# Editing a minibinder against an MmcQ/YjbR family protein

The target is an MmcQ/YjbR family DNA-binding protein from Polyangiaceae.

Target sequence: MQGPGGILERFRAICMSLPEATEVLAWGHPTFRVKDKIFAGIGGKNGVWSFGVKTTLEMQAGLVATDPRFTIAKYVGKHGWVDVRIDEQKDGPVDWNEVRALVVGSYKMIAPKALASRVED

Starting minibinder: MPPPDDRTASIEEIADYVAARLEAAGRDGDAETARRRAAELRDNDDEDDRIDFLFGLNVLLRQI

This is the structural model for those sequences.
Amino acid sequence: MQGPGGILERFRAICMSLPEATEVLAWGHPTFRVKDKIFAGIGGKNGVWSFGVKTTLEMQAGLVATDPRFTIAKYVGKHGWVDVRIDEQKDGPVDWNEVRALVVGSYKMIAPKALASRVED
Amino acid sequence: MPPPDDRTASIEEIADYVAARLEAAGRDGDAETARRRAAELRDNDDEDDRIDFLFGLNVLLRQI
Repeated sequence: MQGPGGILERFRAICMSLPEATEVLAWGHPTFRVKDKIFAGIGGKNGVWSFGVKTTLEMQAGLVATDPRFTIAKYVGKHGWVDVRIDEQKDGPVDWNEVRALVVGSYKMIAPKALASRVED
Repeated sequence: MPPPDDRTASIEEIADYVAARLEAAGRDGDAETARRRAAELRDNDDEDDRIDFLFGLNVLLRQI
């Protein structure tokens, strides 16, 4: 039984804590947007989740080269998007500080400067 | 249908591939929607709208 701290619920809480964030379902899966531009999304199957966020191309290359949880997102990878695996059986407990840092980084790349400046790193 | 090239495929080619996967999964309505949205985006100059659509398809592909 999943309590209020389930993976989807915690990911959603992080995204929705950001200024003017909205949640829109895309194909049945949560996406999170600021000024109608997507900054994150999450999907899960069989207890394994993955989420997508934007990074710089340099950060994307570094993450993918050094950490098997990260892959270049199909079709949008040239724009700096990565997919991040969340699988507690394979990877151990989720590092929610890391998840927040990735989501905030993506948000700050997507959001207008005025909104981005309101967010603490 | 072979997977489209991540670098060179048009939005319509990507949507057709995903629609075929959706049809194979019994999700014909979603397949129709994917093709319709790609056609609408063909004439849309806003790259952010295209990224939004393609991002959604990527998340979907991991589920089917």

All structures and binding effects described here were computed, not observed.

## The third helix and the target's strands

The first variant made the edits Y17R, E47L and L60A in the binder, and the takeaway was that predicted binding deteriorated. In the binder's third helix, E47 had hydrogen-bonded to target H79, whereas leucine could only rest against it. A60 still met target W27 with a smaller side chain, and R17, in the first helix, lost the tyrosine's faint contact with target Y75. Binder N58 also lost its hydrogen bond to target D83. These losses may have outweighed new packing on target V76 and T31. The starting design remained the running best.

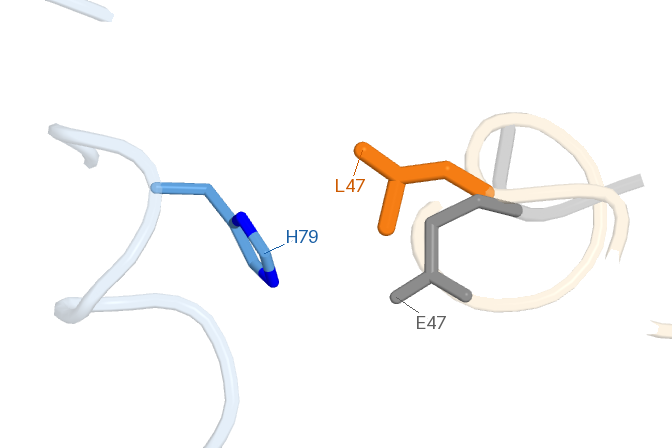
E47L beside target H79, with the old side chain in gray, the new one in orange and target residues in blue. Each close-up shows one of several predicted models, with close polar atoms joined by dashes; only those that persist from model to model count as bonds in the text.

With G56N, N58R and Q63E, all in the third helix, predicted binding went up. G56 had only grazed target W27, but asparagine packed against target A26 and W27 and hydrogen-bonded to target H29. R58 traded the old hydrogen bonds for a salt bridge to target D83, its long side chain lying along target A73, K74 and Y75. E63 loosened its hold around target H29 and K45, so positions 56 and 58 seemed the likelier sources of the gain. All three edits entered the running best.

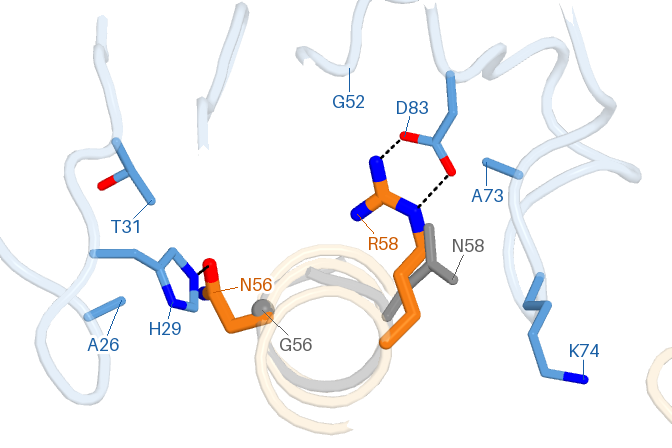
N58R and G56N among target A26, H29, A73, K74 and D83.

Once I51Q, D52Y and N56M were made, the modelled interaction was severely undermined. Q51 stayed against target H79 and added a hydrogen bond to target W81. Y52 packed on target T31, R33 and I38, but offered R33 only a neutral hydrogen bond where aspartate had formed a salt bridge. M56 kept its packing and lost the bond to target H29. The new contacts apparently made up poorly for the old, and the edits were dropped.

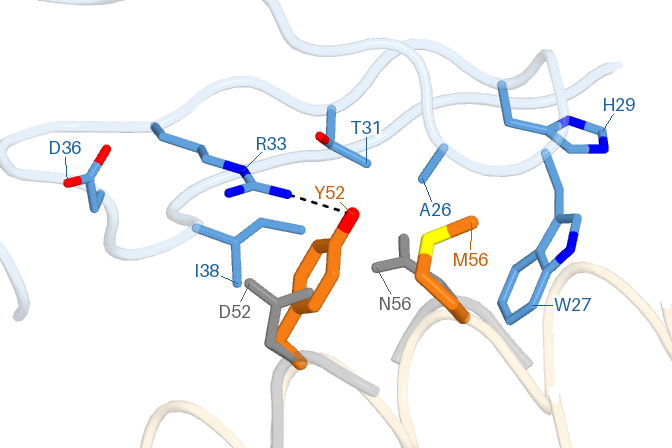
N56M and D52Y near target A26, W27, H29, T31, R33 and I38.

The takeaway for I51N, D52V and R58F was that predicted binding deteriorated sharply. No reliable placement on the target emerged, so the new contacts could not be read. The variant had removed the charges that paired with target R33 and D83, along with the isoleucine against target H79. That was a plausible cause, and the running best was kept.

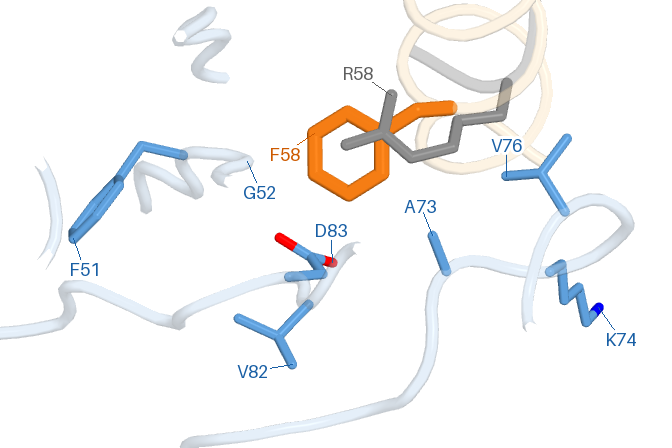
R58F near target A73, K74, V76 and D83.

With T33F, I51Q and D52L, computed binding went far down. F33, in the second helix, packed on target W27 as threonine had. Q51 hydrogen-bonded to target H79 and W81, while L52 lay against target R33 and I38 with no charge to offer the arginine. Burying a polar group costs its bonds to water, so the glutamine's new bonds may have gained little. Positions 51 and 52 had again changed together, leaving their effects entangled, and nothing was carried forward.

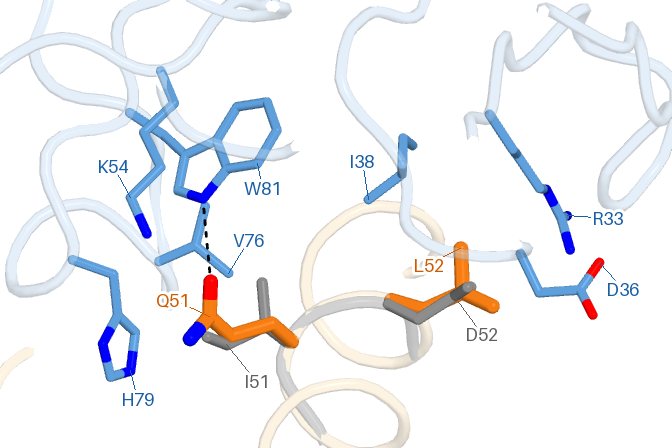
I51Q and D52L near target R33, I38, H79 and W81.

## The flanks at target W27 and Y75

Once M1R, T33E and L61N were made, the predicted interaction was strengthened. Binder E33 kept the packing on target W27 and added a hydrogen bond, as a carboxylate can with a tryptophan's ring NH. N61, late in the third helix, touched target Y75 more lightly than leucine had, and position 1 had no lasting contact before or after. The new bond was one possible reason for the gain, though it was not tested alone. This variant became the running best.

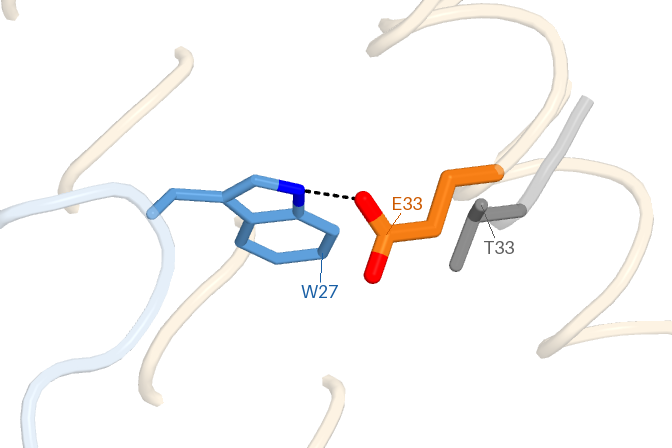
T33E beside target W27.

The takeaway for D6P, E33T and D52E was that modelled binding deteriorated. In the binder's opening loop, P6 still packed on target Y75 but gave up the salt bridge to target K74. Restoring T33 removed the hydrogen bond to target W27 and left only a glancing contact. E52 preserved the salt bridge to target R33, although binder I51 no longer packed on target W81. Keeping the charge at 52 may explain why this setback was milder than the earlier ones involving that position. The edits were discarded.

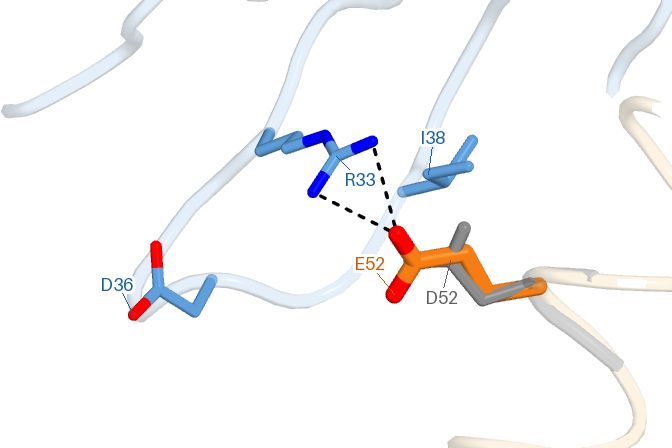
D52E near target R33, D36 and I38.

With F53Y, L54I and E63R in the third helix, predicted binding fell steeply. Y53 still packed on target W27, I54 met target V76 as well as Y75, and R63 hydrogen-bonded to the backbone of target G44. Farther away, binder D6 lost its salt bridge to target K74 and binder E33 its bond to target W27, while new bonds formed to the target backbone. Modest edits may thus have shifted the fit, though the contacts did not clearly explain so large a drop. The running best stood.

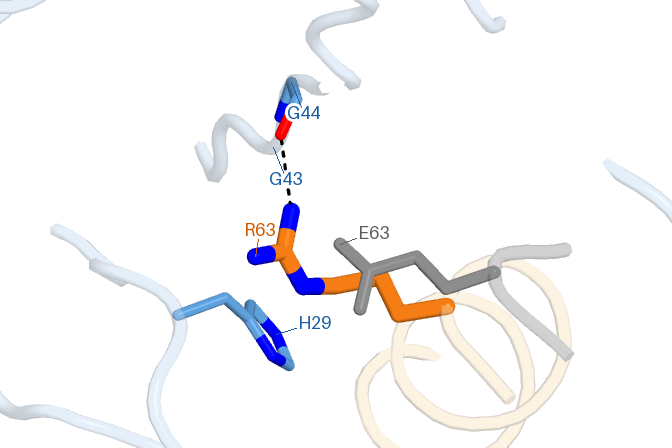
E63R near target H29, G43 and G44.

Once I11V, R50K and I64V were made, the computed interaction was strengthened. These positions, in the first helix, third helix and tail, had no steady contact with the target before or after. Any effect was presumably indirect, perhaps through how the helices settled together. Binder V18 now packed on target Y75, and binder N61 hydrogen-bonded to it. Meanwhile, the hydrogen bonds from binder E33 to target W27 and binder E47 to target H79 disappeared, suggesting that neither was essential. The three edits joined the running best.

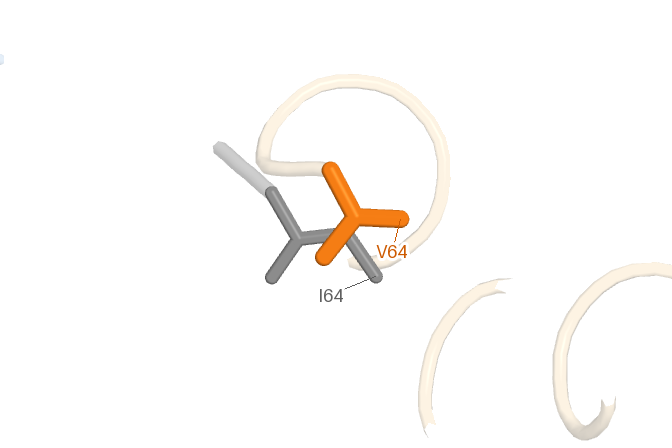
I64V, with no target residue near enough to be drawn.

## The end of the third helix and the neighboring helices

The takeaway for I14M, L60I and E63T was that predicted binding deteriorated. M14, in the first helix, and I60 kept their respective contacts with target Y75 and W27. In the running best, E63 had come to pack against target H29 and hydrogen-bond to it, but the shorter threonine did neither and only brushed target K45. Binder N61 also lost its bond to target Y75. The loss of these polar contacts may have mattered, and the variant was set aside.

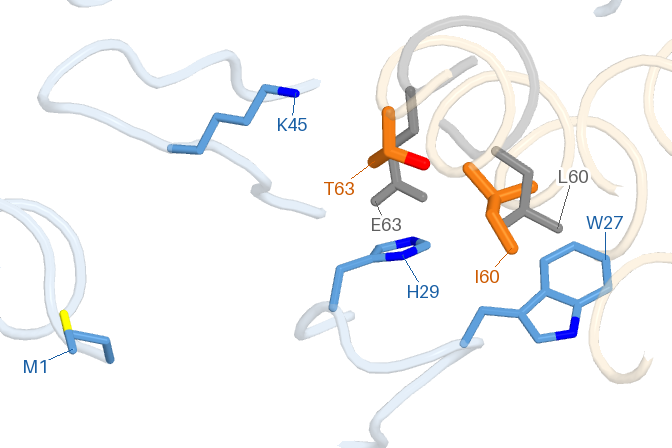
E63T and L60I near target W27, H29 and K45.

With A34F, D46Q and R62N, modelled binding went down a long way. F34, in the second helix, packed on target W27 where alanine had hardly reached, though binder D30 lost its contact there and binder N61 its bond to target Y75. Loop position 46 stayed clear of the target. R62 had formed a salt bridge with target D83, and the shorter, neutral asparagine found no lasting partner. This suggested that D83 favored an arginine at 62 as well as at 58. The edits were not kept.

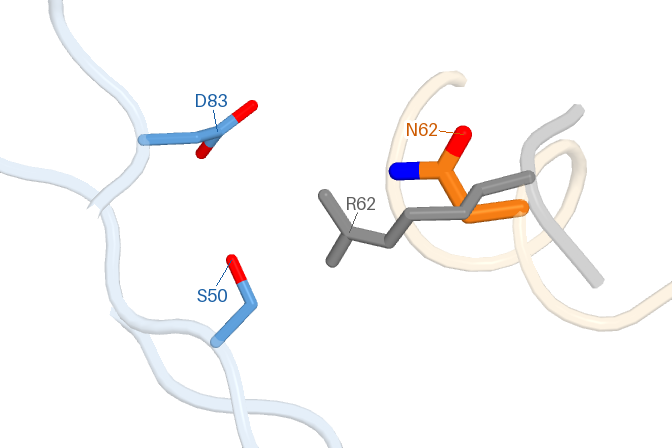
R62N near target S50 and D83.

Once I14K, D30F and L57E were made, the predicted interaction was badly undermined, and no dependable bound structure resulted. Binder I14 had packed on target Y75, with binder L57 just touching it, and binder D30 had rested on target W27. Replacing two hydrophobic residues with charged ones could have disturbed the surface beside Y75 or the binder's own core. The running best was unchanged.

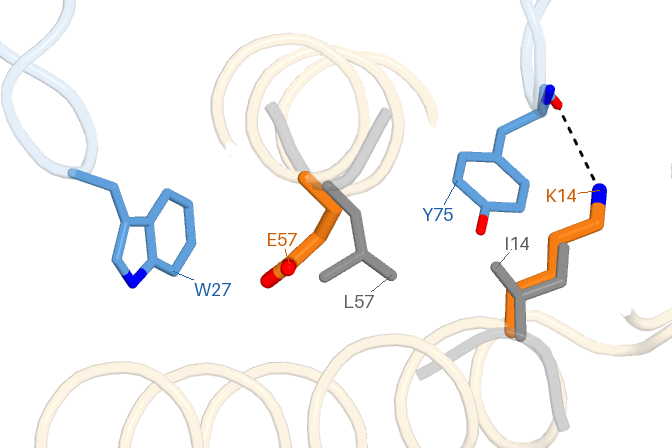
I14K and L57E near target W27 and Y75.

## The surfaces facing target W27, R33 and K74

The takeaway for R37K, D49A and N56H was that computed binding deteriorated. In the second helix, binder R37 had packed on target W27, which the lysine scarcely reached. Position 49 made no steady contact either way. H56 kept the packing on target A26 and W27 and added a hydrogen bond to target R33, but binder D30 slipped off W27 and binder F55 off target G52. Thinner packing probably outweighed the new bond, and the edits were dropped.

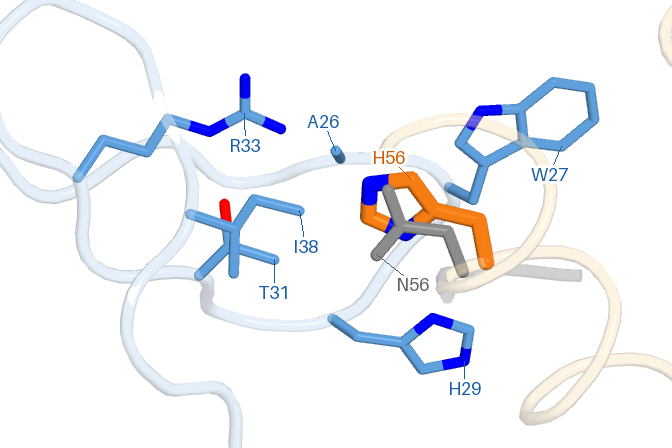
N56H among target A26, W27, H29, T31 and R33.

With I14M, D52W and L60M, predicted binding plunged, and the binder could not be placed with confidence. Positions 14 and 60, previously against target Y75 and W27, stayed hydrophobic. The more drastic edit put a bulky, neutral tryptophan where aspartate had paired with target R33. That made it the likeliest cause, though unproven, and the running best was retained.

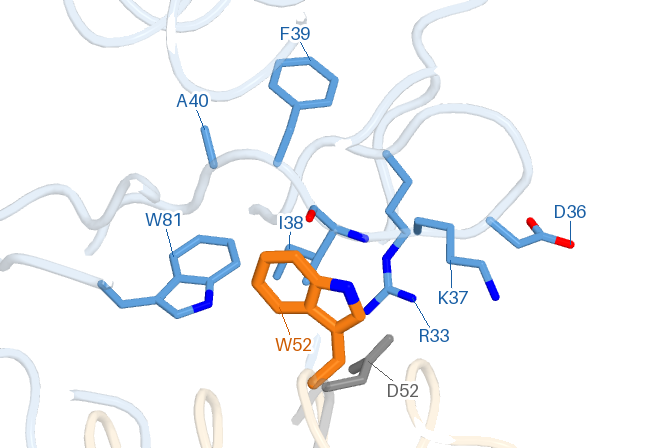
D52W near target R33, D36, K37 and I38, with the variant laid onto the earlier design's pose.

Once D6V, E47D and L54F were made, the modelled interaction was greatly undermined. V6 packed on target Y75 but, like proline earlier, could not form the salt bridge to target K74. D47, shorter than glutamate, no longer held contact with target H79. F54 still met target Y75, though its larger ring may have fitted less comfortably than leucine. None of these edits was adopted.

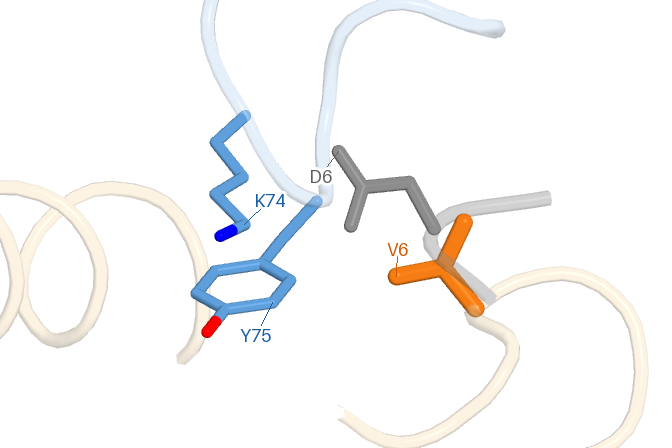
D6V beside target K74 and Y75.

The takeaway for R37L, L60Y and E63R was that predicted binding deteriorated markedly. Binder L37 and Y60 both lost their predecessors' packing on target W27, and binder E33 came away from it too. R63 rested on target H29 without glutamate's hydrogen bond, and binder D6 lost its salt bridge to target K74. Stripping contacts from W27 probably contributed, and the running best stayed in place.

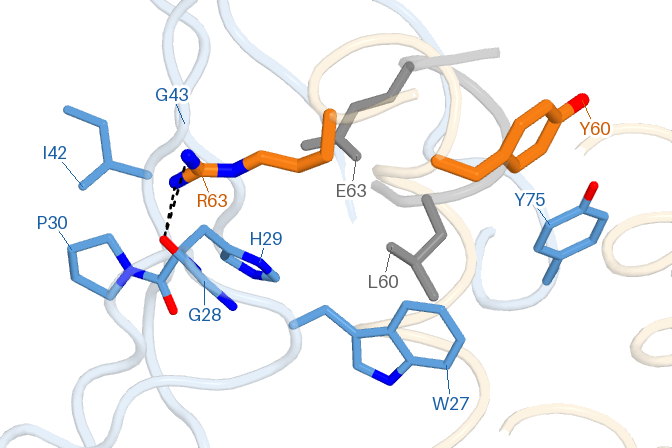
E63R and L60Y near target W27, H29 and G43.

## The interface as a whole

The best design overall carried M1R, I11V, T33E, R50K, G56N, N58R, L61N, Q63E and I64V. It was predicted to bind far better than the start, with a confidently modelled interface.

Best design: RPPPDDRTASVEEIADYVAARLEAAGRDGDAEEARRRAAELRDNDDEDDKIDFLFNLRVLNREV

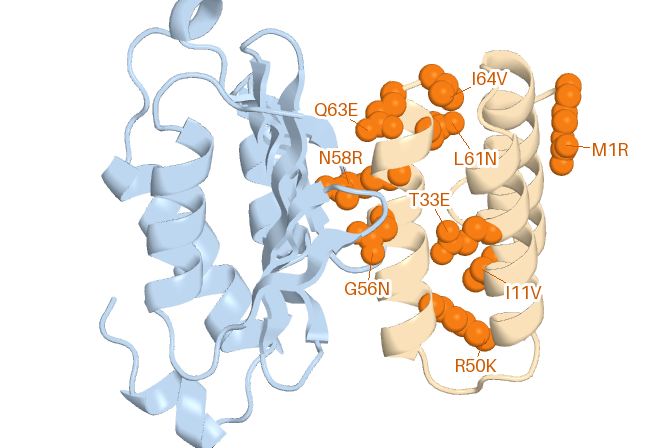
The final complex, with the target in pale blue, the binder in pale orange and side chains that differ from the start as orange spheres.

Because edits always came in groups, the preferences at single positions remained inferences. The predictions favored an interface carried by the binder's third helix. At its center, binder F55, which was never edited, laid an aromatic ring against target I38, A40, G41, G52, V76 and W81. Around it, the favored design matched charges: binder D52 with target R33, binder D48 with target K37, binder D6 with target K74, and binder R58 and R62 with target D83.

On one flank, the predictions favored surrounding target W27 with binder F53 and L60, a compact polar N56, and the second helix's D30, E33 and R37. On the other, target Y75 suited aliphatic side chains at binder 14, 18 and 54, with N61 as a hydrogen-bond partner. Binder I51 and E47 covered target H79, while binder V59 and E63 met target H29.

The predictions disfavored variants that removed the charge at binder 6, 52, 58 or 62, made 51 polar, put charges at 14 and 57 or arginine at 63, or thinned the packing on target W27. Extra bulk or a new hydrogen bond did not rescue a variant that had given up a salt bridge to target R33 or K74.